# Designing an antibody against an OmpR/PhoB-type domain

The target is an OmpR/PhoB-type domain-containing protein from an Erysipelotrichaceae bacterium.

Target sequence: MNITLNHSSRTAETPQGTVHLTPREFEILDYLIDHSGSCVSPEELYQYIWQAVPFECRPVIAVHIRHIREKIEHDPSRPEFVKRRWGRGYQFVNA

Starting antibody Fv, with heavy and light chains each numbered sequentially: VH: QVQLQQSGAELMKPGASVKISCKATGYRYTKMLIAWVKQRPGHGLEWIGEIDMSKGETNYNEKFKGKATFTADTSSNTAYMQLSSLTSEDSAVYYCARGRNYASALQYWGQGTTLTVSS VL: DIQMTQTTSSLSASLGDRVTISCRASQDIRFDVNWYQQKPDGTVKLLIYYLLLRYSGVPSRFSGSGSGTDYSLTISNLEQEDIATYFCQQDNSWAFTFGGGTKLEIK

Predicted starting complex, target first:
Amino acid sequence: MNITLNHSSRTAETPQGTVHLTPREFEILDYLIDHSGSCVSPEELYQYIWQAVPFECRPVIAVHIRHIREKIEHDPSRPEFVKRRWGRGYQFVNA
Amino acid sequence: QVQLQQSGAELMKPGASVKISCKATGYRYTKMLIAWVKQRPGHGLEWIGEIDMSKGETNYNEKFKGKATFTADTSSNTAYMQLSSLTSEDSAVYYCARGRNYASALQYWGQGTTLTVSS
Amino acid sequence: DIQMTQTTSSLSASLGDRVTISCRASQDIRFDVNWYQQKPDGTVKLLIYYLLLRYSGVPSRFSGSGSGTDYSLTISNLEQEDIATYFCQQDNSWAFTFGGGTKLEIK
């Protein structure tokens, strides 16, 4: 099953239906999908989004990841698309 | 660094259409999103929308749907905004702008293009 | 759309003063506030983004603050070059709306 982003409608198409994304959720998910199969650190995501030296960025990124999972995962507590890779970051996987 | 150069001032009659260009230079970014912003005296700044030049995808402020149309030429790194059915309300300075990889926090601004619509 | 309101359209202050420019959002926008400076010649520059982050090259006398719906740009030790109009912007939700602007003049 795939996740498809639509910038014009500001949405993600998921197996559970179409959901609206905020700009930050869209940016993060788009980046993770573009780097699917690779692990992306919270620091890399922070620098991509805010173009600044990361400072205490892990909680900030974690909040946005939680909101993304709430919208796209069948069970946000057991994510199938946006997986945590402990000690490394986050990875988008095709489910 | 990143520079945005816009086409020159335009004097137009009501009912006409006009196309404003924005040429981007700079190779540091993986995404090329260009935002368009309207400024009328006394009305501040209005976000018209944005275009992802690499994908051609557009995202309009609902207020400007039907008024503004964005296109891009990736070979020349040039974004375009066409304004249709011009009225005096369209008289303004129009800016193109961009962030580093997204257009939300606008780091780089063009010089502006003044559009005057008069009968 | 989220409305951004700058109720003060103009301010006058003296060189060396500290001024605060206010901006109110129609709903909670958390940290998603940017501030821009527009010089009299039309040149626009990003000053502050993500509520607190100074853009590269922006003097430390510029700072952002706020939470919920109430936000401020503070300029300390005003200099002649600070003559400009200042705009807030939210980027919490599309469309990315701006405040009406506050024109700063130096006595």

Every structure and binding outcome here comes from computation rather than measurement.

## CDR-H3 and the light-chain face

Q: Heavy Arg100 rests against target Gln51, and heavy Asn101 against target Tyr48. Would you expect heavy R100S with N101D to bind less or more avidly than the starting design, our baseline?

A: Far less avidly, by prediction. No reliable bound arrangement emerges, so there are no new contacts to inspect. The loop's shift toward negative charge may be responsible, but neither change can be blamed alone.

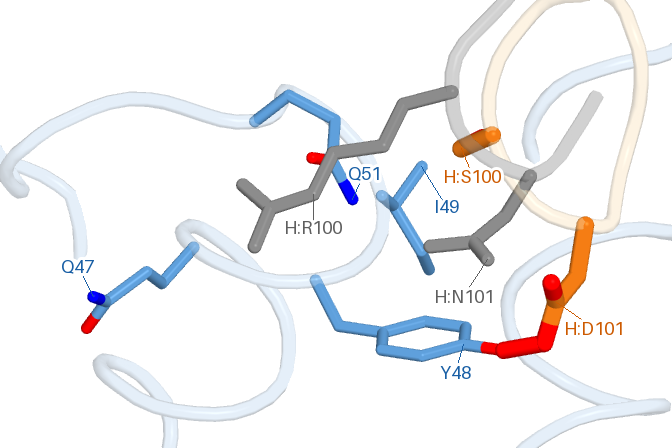
Heavy R100S and N101D, with old side chains gray, new ones orange, and target Gln47, Tyr48, Ile49 and Gln51 blue. Throughout, dashed lines are the polar contacts of just the one model drawn; only those that persist from model to model count as bonds in the text.

Q: Light Tyr49 lies against target Trp50 and hydrogen-bonds to the backbone of Trp50 and Gln51, while light Asn92 grazes target Thr22 and Pro23. Is light Y49F with N92V predicted to strengthen or weaken binding?

A: Predicted to weaken it. Phe49 keeps the packing but has no hydroxyl for the hydrogen bonds, and Val92 remains marginal. The lost bonds plausibly outweigh contacts gained elsewhere, though the two changes are not separated.

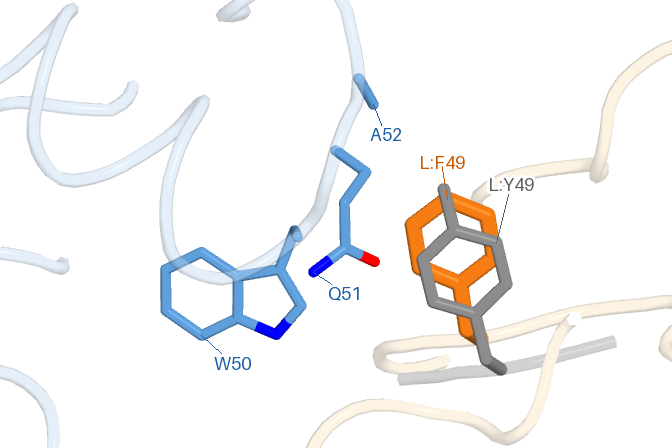
Light Y49F beside target Trp50, Gln51 and Ala52.

Q: Light Leu53 only brushes target Trp50 and Ala52. Where does light L53N land relative to the baseline?

A: Far below it in predicted binding, and the antibody cannot be placed with confidence. A polar amide may be a poor neighbour for this nonpolar patch.

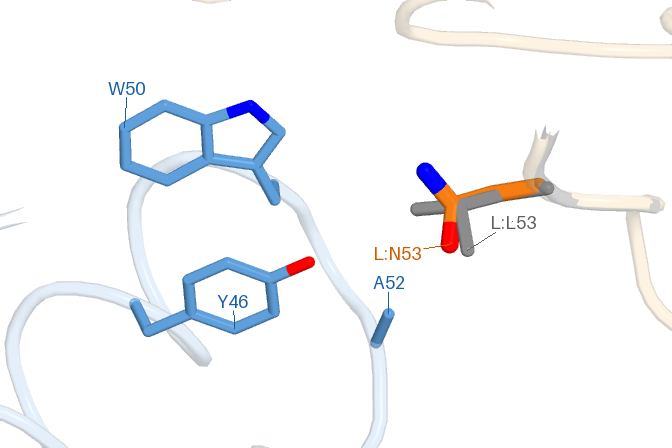
Light L53N near target Tyr46, Trp50 and Ala52.

Q: Light Asp91, in CDR-L3, forms a salt bridge with target Arg24. Does light D91Y reduce the predicted affinity?

A: Yes, sharply. Tyr91 lies against Arg24 and makes a backbone hydrogen bond to it, but the salt bridge is gone, as is light Tyr49's bond to the target Trp50 backbone. A neutral ring apparently cannot replace the charge.

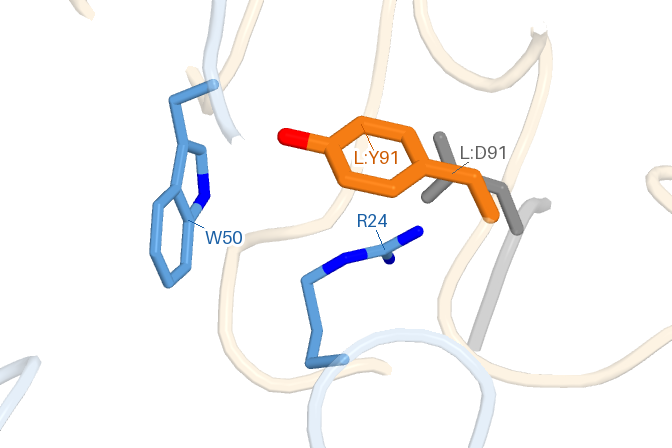
Light D91Y with target Arg24 and Trp50.

## The second and third loops of each chain

Q: Heavy Asn59 sits against target His7 and Arg10 and hydrogen-bonds to the latter, while light Leu53 skims target Trp50 and Ala52. Can you tell me whether heavy N59E with light L53Y is modelled to bind less or more avidly?

A: Much less avidly, with no dependable complex. Glutamate beside an arginine sounds attractive, but it may disturb the amide's contacts, or tyrosine may be too bulky at light position 53. This candidate cannot tell us which.

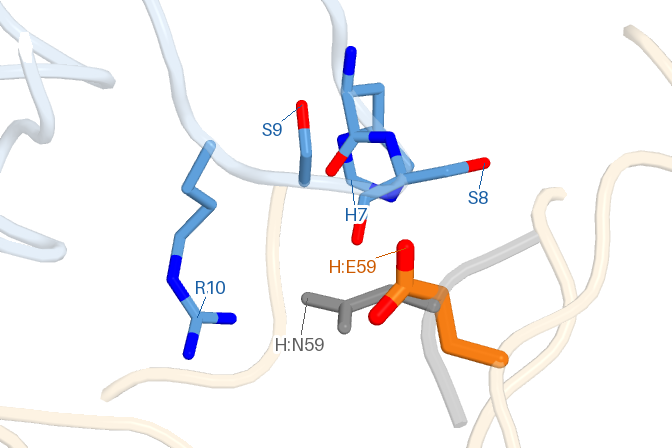
Heavy N59E beside target His7, Ser8, Ser9 and Arg10.

Q: Light Tyr55, in CDR-L2, has no lasting contact with the target. Is light Y55R predicted to strengthen or weaken binding?

A: Predicted to strengthen it, so this candidate becomes the baseline. Arg55 makes no steady contact either, but light Leu53 now settles against target Trp50, and heavy Asn59 hydrogen-bonds to target His7. The benefit seems indirect, perhaps through loop positioning or overall charge.

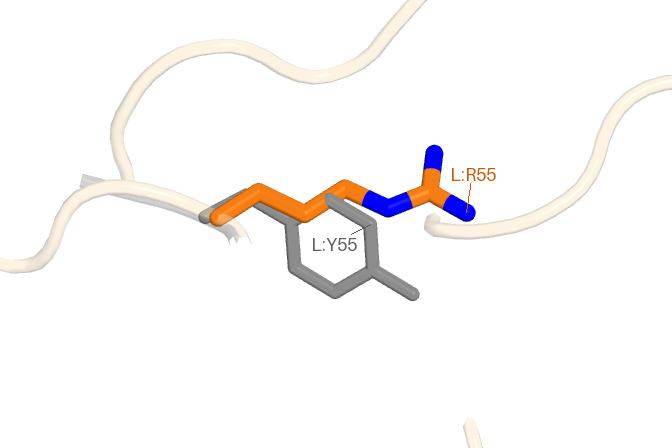
Light Y55R, with no target residue close enough to draw.

Q: Light Asp91 now holds target Arg24 by both a salt bridge and a backbone hydrogen bond. Where does light D91N land against the new baseline?

A: Far below it in predicted binding. Asn91 merely grazes target Pro23 and Arg24, and heavy Tyr102 loses its packing against target Glu27. Asparagine is nearly the same size as aspartate, which points to the missing charge as the cause.

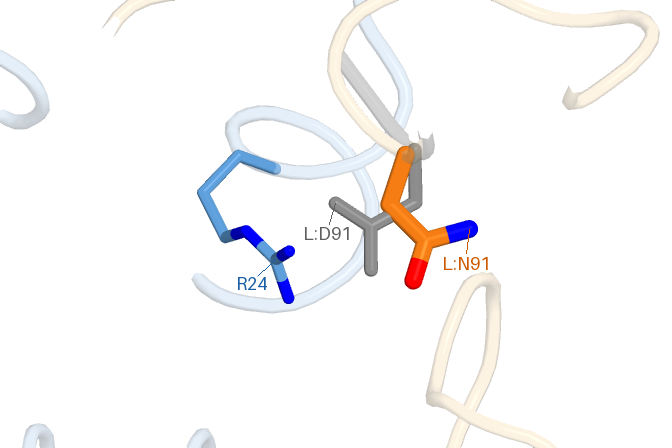
Light D91N beside target Arg24.

Q: Heavy Lys55, in CDR-H2, just reaches target Asp30. Does heavy K55E reduce the computed affinity?

A: Yes, greatly, and no trustworthy bound structure results. Reversing the charge probably sets one carboxylate against another, so even a faint contact can restrict what a position accepts.

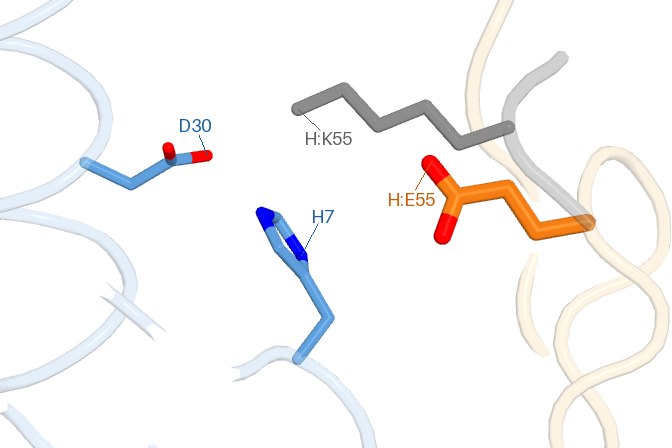
Heavy K55E with target His7 and Asp30.

Q: Heavy Asn101 leans on target Tyr48 and hydrogen-bonds to its backbone. Would you expect heavy N101E to bind less or more avidly than the baseline?

A: Far less avidly, by prediction, with the antibody's placement left uncertain. Together with the earlier candidate containing N101D, this suggests that an acid is unwelcome here, possibly because target Glu27 lies nearby.

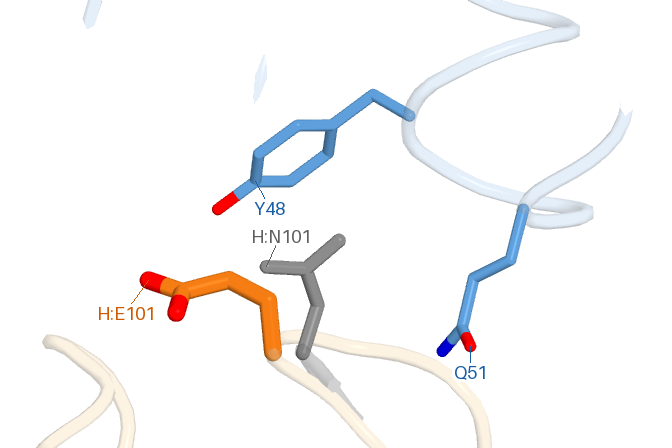
Heavy N101E beside target Tyr48 and Gln51.

Q: Light Ser93, in CDR-L3, makes glancing contact with target Pro23. Is light S93R predicted to strengthen or weaken binding?

A: Predicted to weaken it. Arg93 gains packing against target Thr22, but light Leu53 loses its hold on target Trp50 and Ala52. Fitting the long side chain may shift the light chain away from that patch.

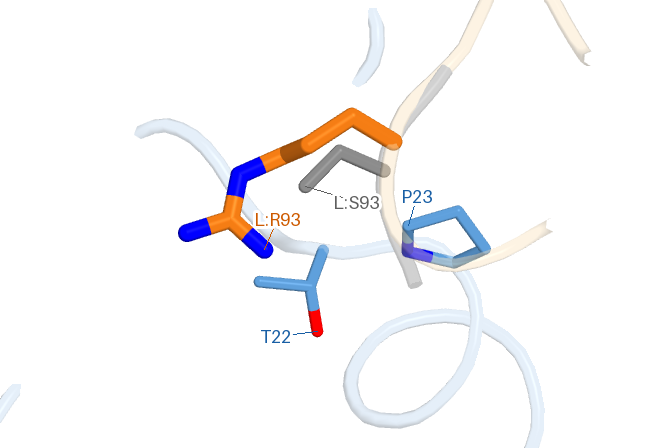
Light S93R with target Thr22 and Pro23.

## The heavy chain around target His7 and Ser8

Q: Heavy Glu50 presses against target His7 and hydrogen-bonds to it. Where does heavy E50Y land relative to the baseline?

A: Below it in predicted binding, although Tyr50 keeps both kinds of contact. Heavy Asn59 loses its bond to His7 while heavy Glu57 gains one, and light Asp91 loses its backbone bond to target Arg24. The larger ring may unsettle its neighbours, but the mixed gains and losses give no clear explanation.

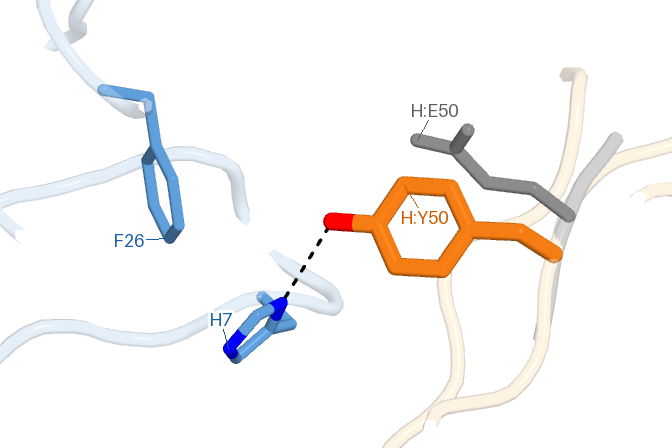
Heavy E50Y beside target His7 and Phe26.

Q: Heavy Thr30, in CDR-H1, makes no steady target contact, and heavy Thr58, in CDR-H2, only skims target His7 and Ser8. Does heavy T30D with T58A reduce the predicted affinity?

A: No, it raises it, and both changes join light Y55R in the baseline. Heavy Asp30 rests against target Tyr48, and Ala58 makes a backbone hydrogen bond to Ser8, as Thr58 does in the starting design. These gains may outweigh the loss of heavy Asn59's bond to His7 and heavy Tyr102's packing against target Phe26. Neither change can take the credit alone.

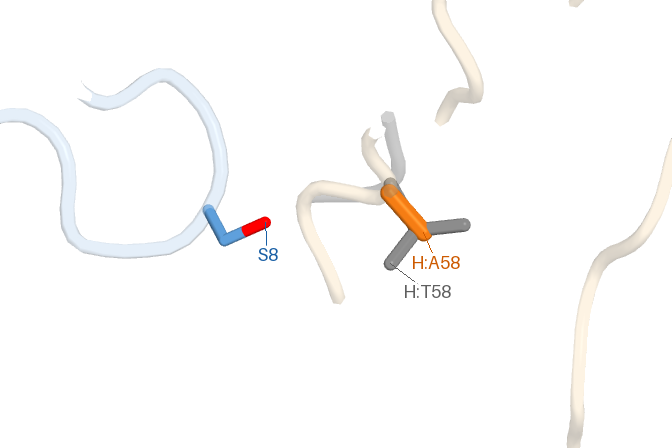
Heavy T58A beside target Ser8.

## CDR-L3 and neighbouring loops

Q: Heavy Ala105, in CDR-H3, has no lasting target contact, and light Ala95 brushes target Arg10. May I ask whether heavy A105P with light A95V is modelled to bind less or more avidly than this baseline?

A: Less avidly. Pro105 and Val95 engage the target no more than the alanines do, and a baseline salt bridge between heavy Lys55 and target Asp30 disappears. Either change might alter a loop's shape, but the local contacts do not explain the result.

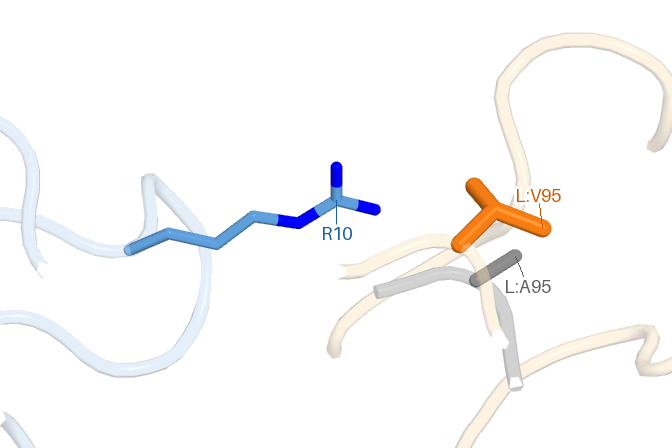
Light A95V near target Arg10.

Q: Light Asp91 still pairs with target Arg24, and light Ala95 still grazes target Arg10. Is light D91N with A95V predicted to strengthen or weaken binding?

A: Predicted to weaken it. Asn91 gives up the salt bridge and backbone bond, and Val95 has no steady contact. Heavy-chain contacts also rearrange, with Tyr102 losing its hydrogen bond to target Asp30. The missing charge is again the likeliest cause.

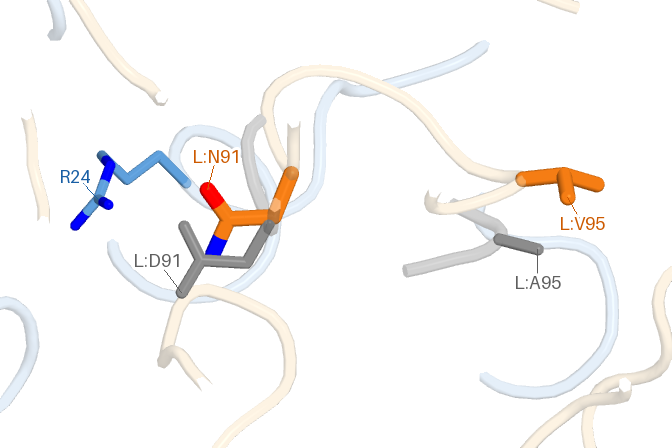
Light D91N and A95V with target Arg24.

Q: Now take light D91N alone, replacing the same partner of target Arg24. Where does it land relative to the current baseline?

A: Far below it in predicted binding. Asn91 hardly reaches Arg24, heavy Asp30 leaves target Tyr48, and heavy Lys55 loses its salt bridge. The heavy-chain changes apparently do not remove the need for this acid. Why the drop is milder alongside A95V is unclear.

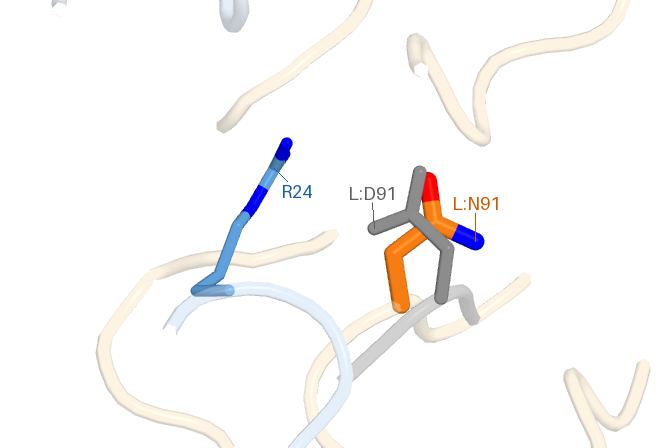
Light D91N next to target Arg24.

Q: Light Phe31, in CDR-L1, makes no persistent target contact. Does light F31N reduce the computed affinity?

A: No, it leaves it about as is, and the baseline stays. Asn31 does not engage the target either, which probably explains the tolerance. Heavy Lys55 loses its salt bridge to target Asp30 here too, suggesting that this bridge alone counts for little.

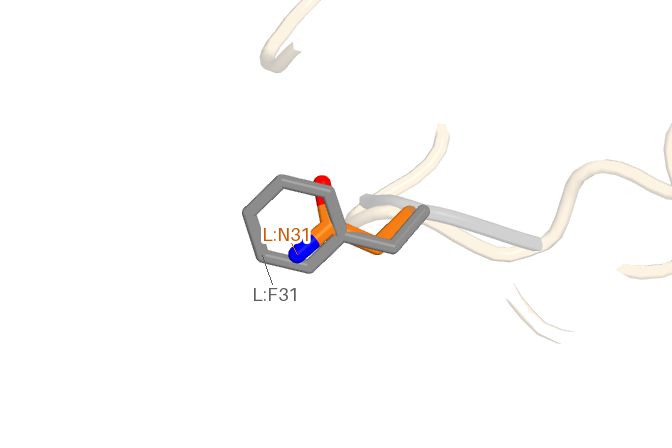
Light F31N, with no target residue near enough to show.

## The whole interface

The best design carries light Y55R with heavy T30D and T58A. It is predicted to bind better than the start, and its interface is modelled with confidence.

Final sequence: VH: QVQLQQSGAELMKPGASVKISCKATGYRYDKMLIAWVKQRPGHGLEWIGEIDMSKGEANYNEKFKGKATFTADTSSNTAYMQLSSLTSEDSAVYYCARGRNYASALQYWGQGTTLTVSS VL: DIQMTQTTSSLSASLGDRVTISCRASQDIRFDVNWYQQKPDGTVKLLIYYLLLRRSGVPSRFSGSGSGTDYSLTISNLEQEDIATYFCQQDNSWAFTFGGGTKLEIK

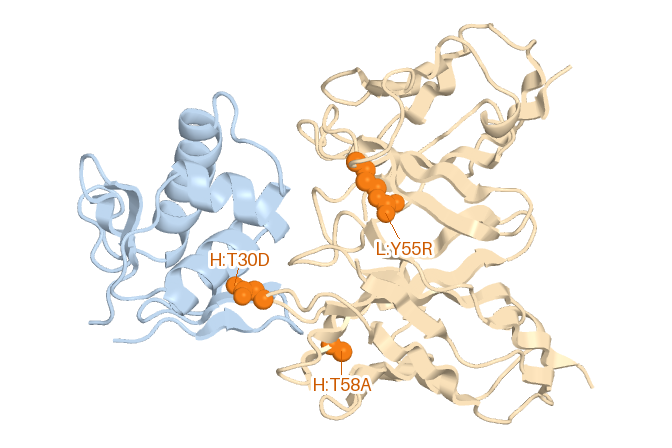
The final complex, with the target pale blue, the antibody pale orange and the changed side chains as orange spheres.

On the light chain, the predictions most consistently favor Asp91 opposite target Arg24, which also pairs with light Asp32. Around target Trp50, they favor a hydroxyl-bearing ring at light position 49 and a nonpolar leucine at 53, with arginine at 55 apparently helping indirectly. The rings of light Trp94 and Phe96 cover target Pro23, though neither is varied here.

On the heavy chain, they favor polar Glu50 and Asn59 at the target's His7 and Arg10 patch, a neutral Asn101 at target Tyr48, and Asp30 with Ala58 as a pair. Heavy Lys31 and Tyr102, also never varied, meet the acidic helix bearing target Glu27, Asp30 and Asp34.

The predictions argue against acids at heavy positions 55 and 101, bulky replacements at heavy 50 and light 93, and giving up the negative charge at light 91.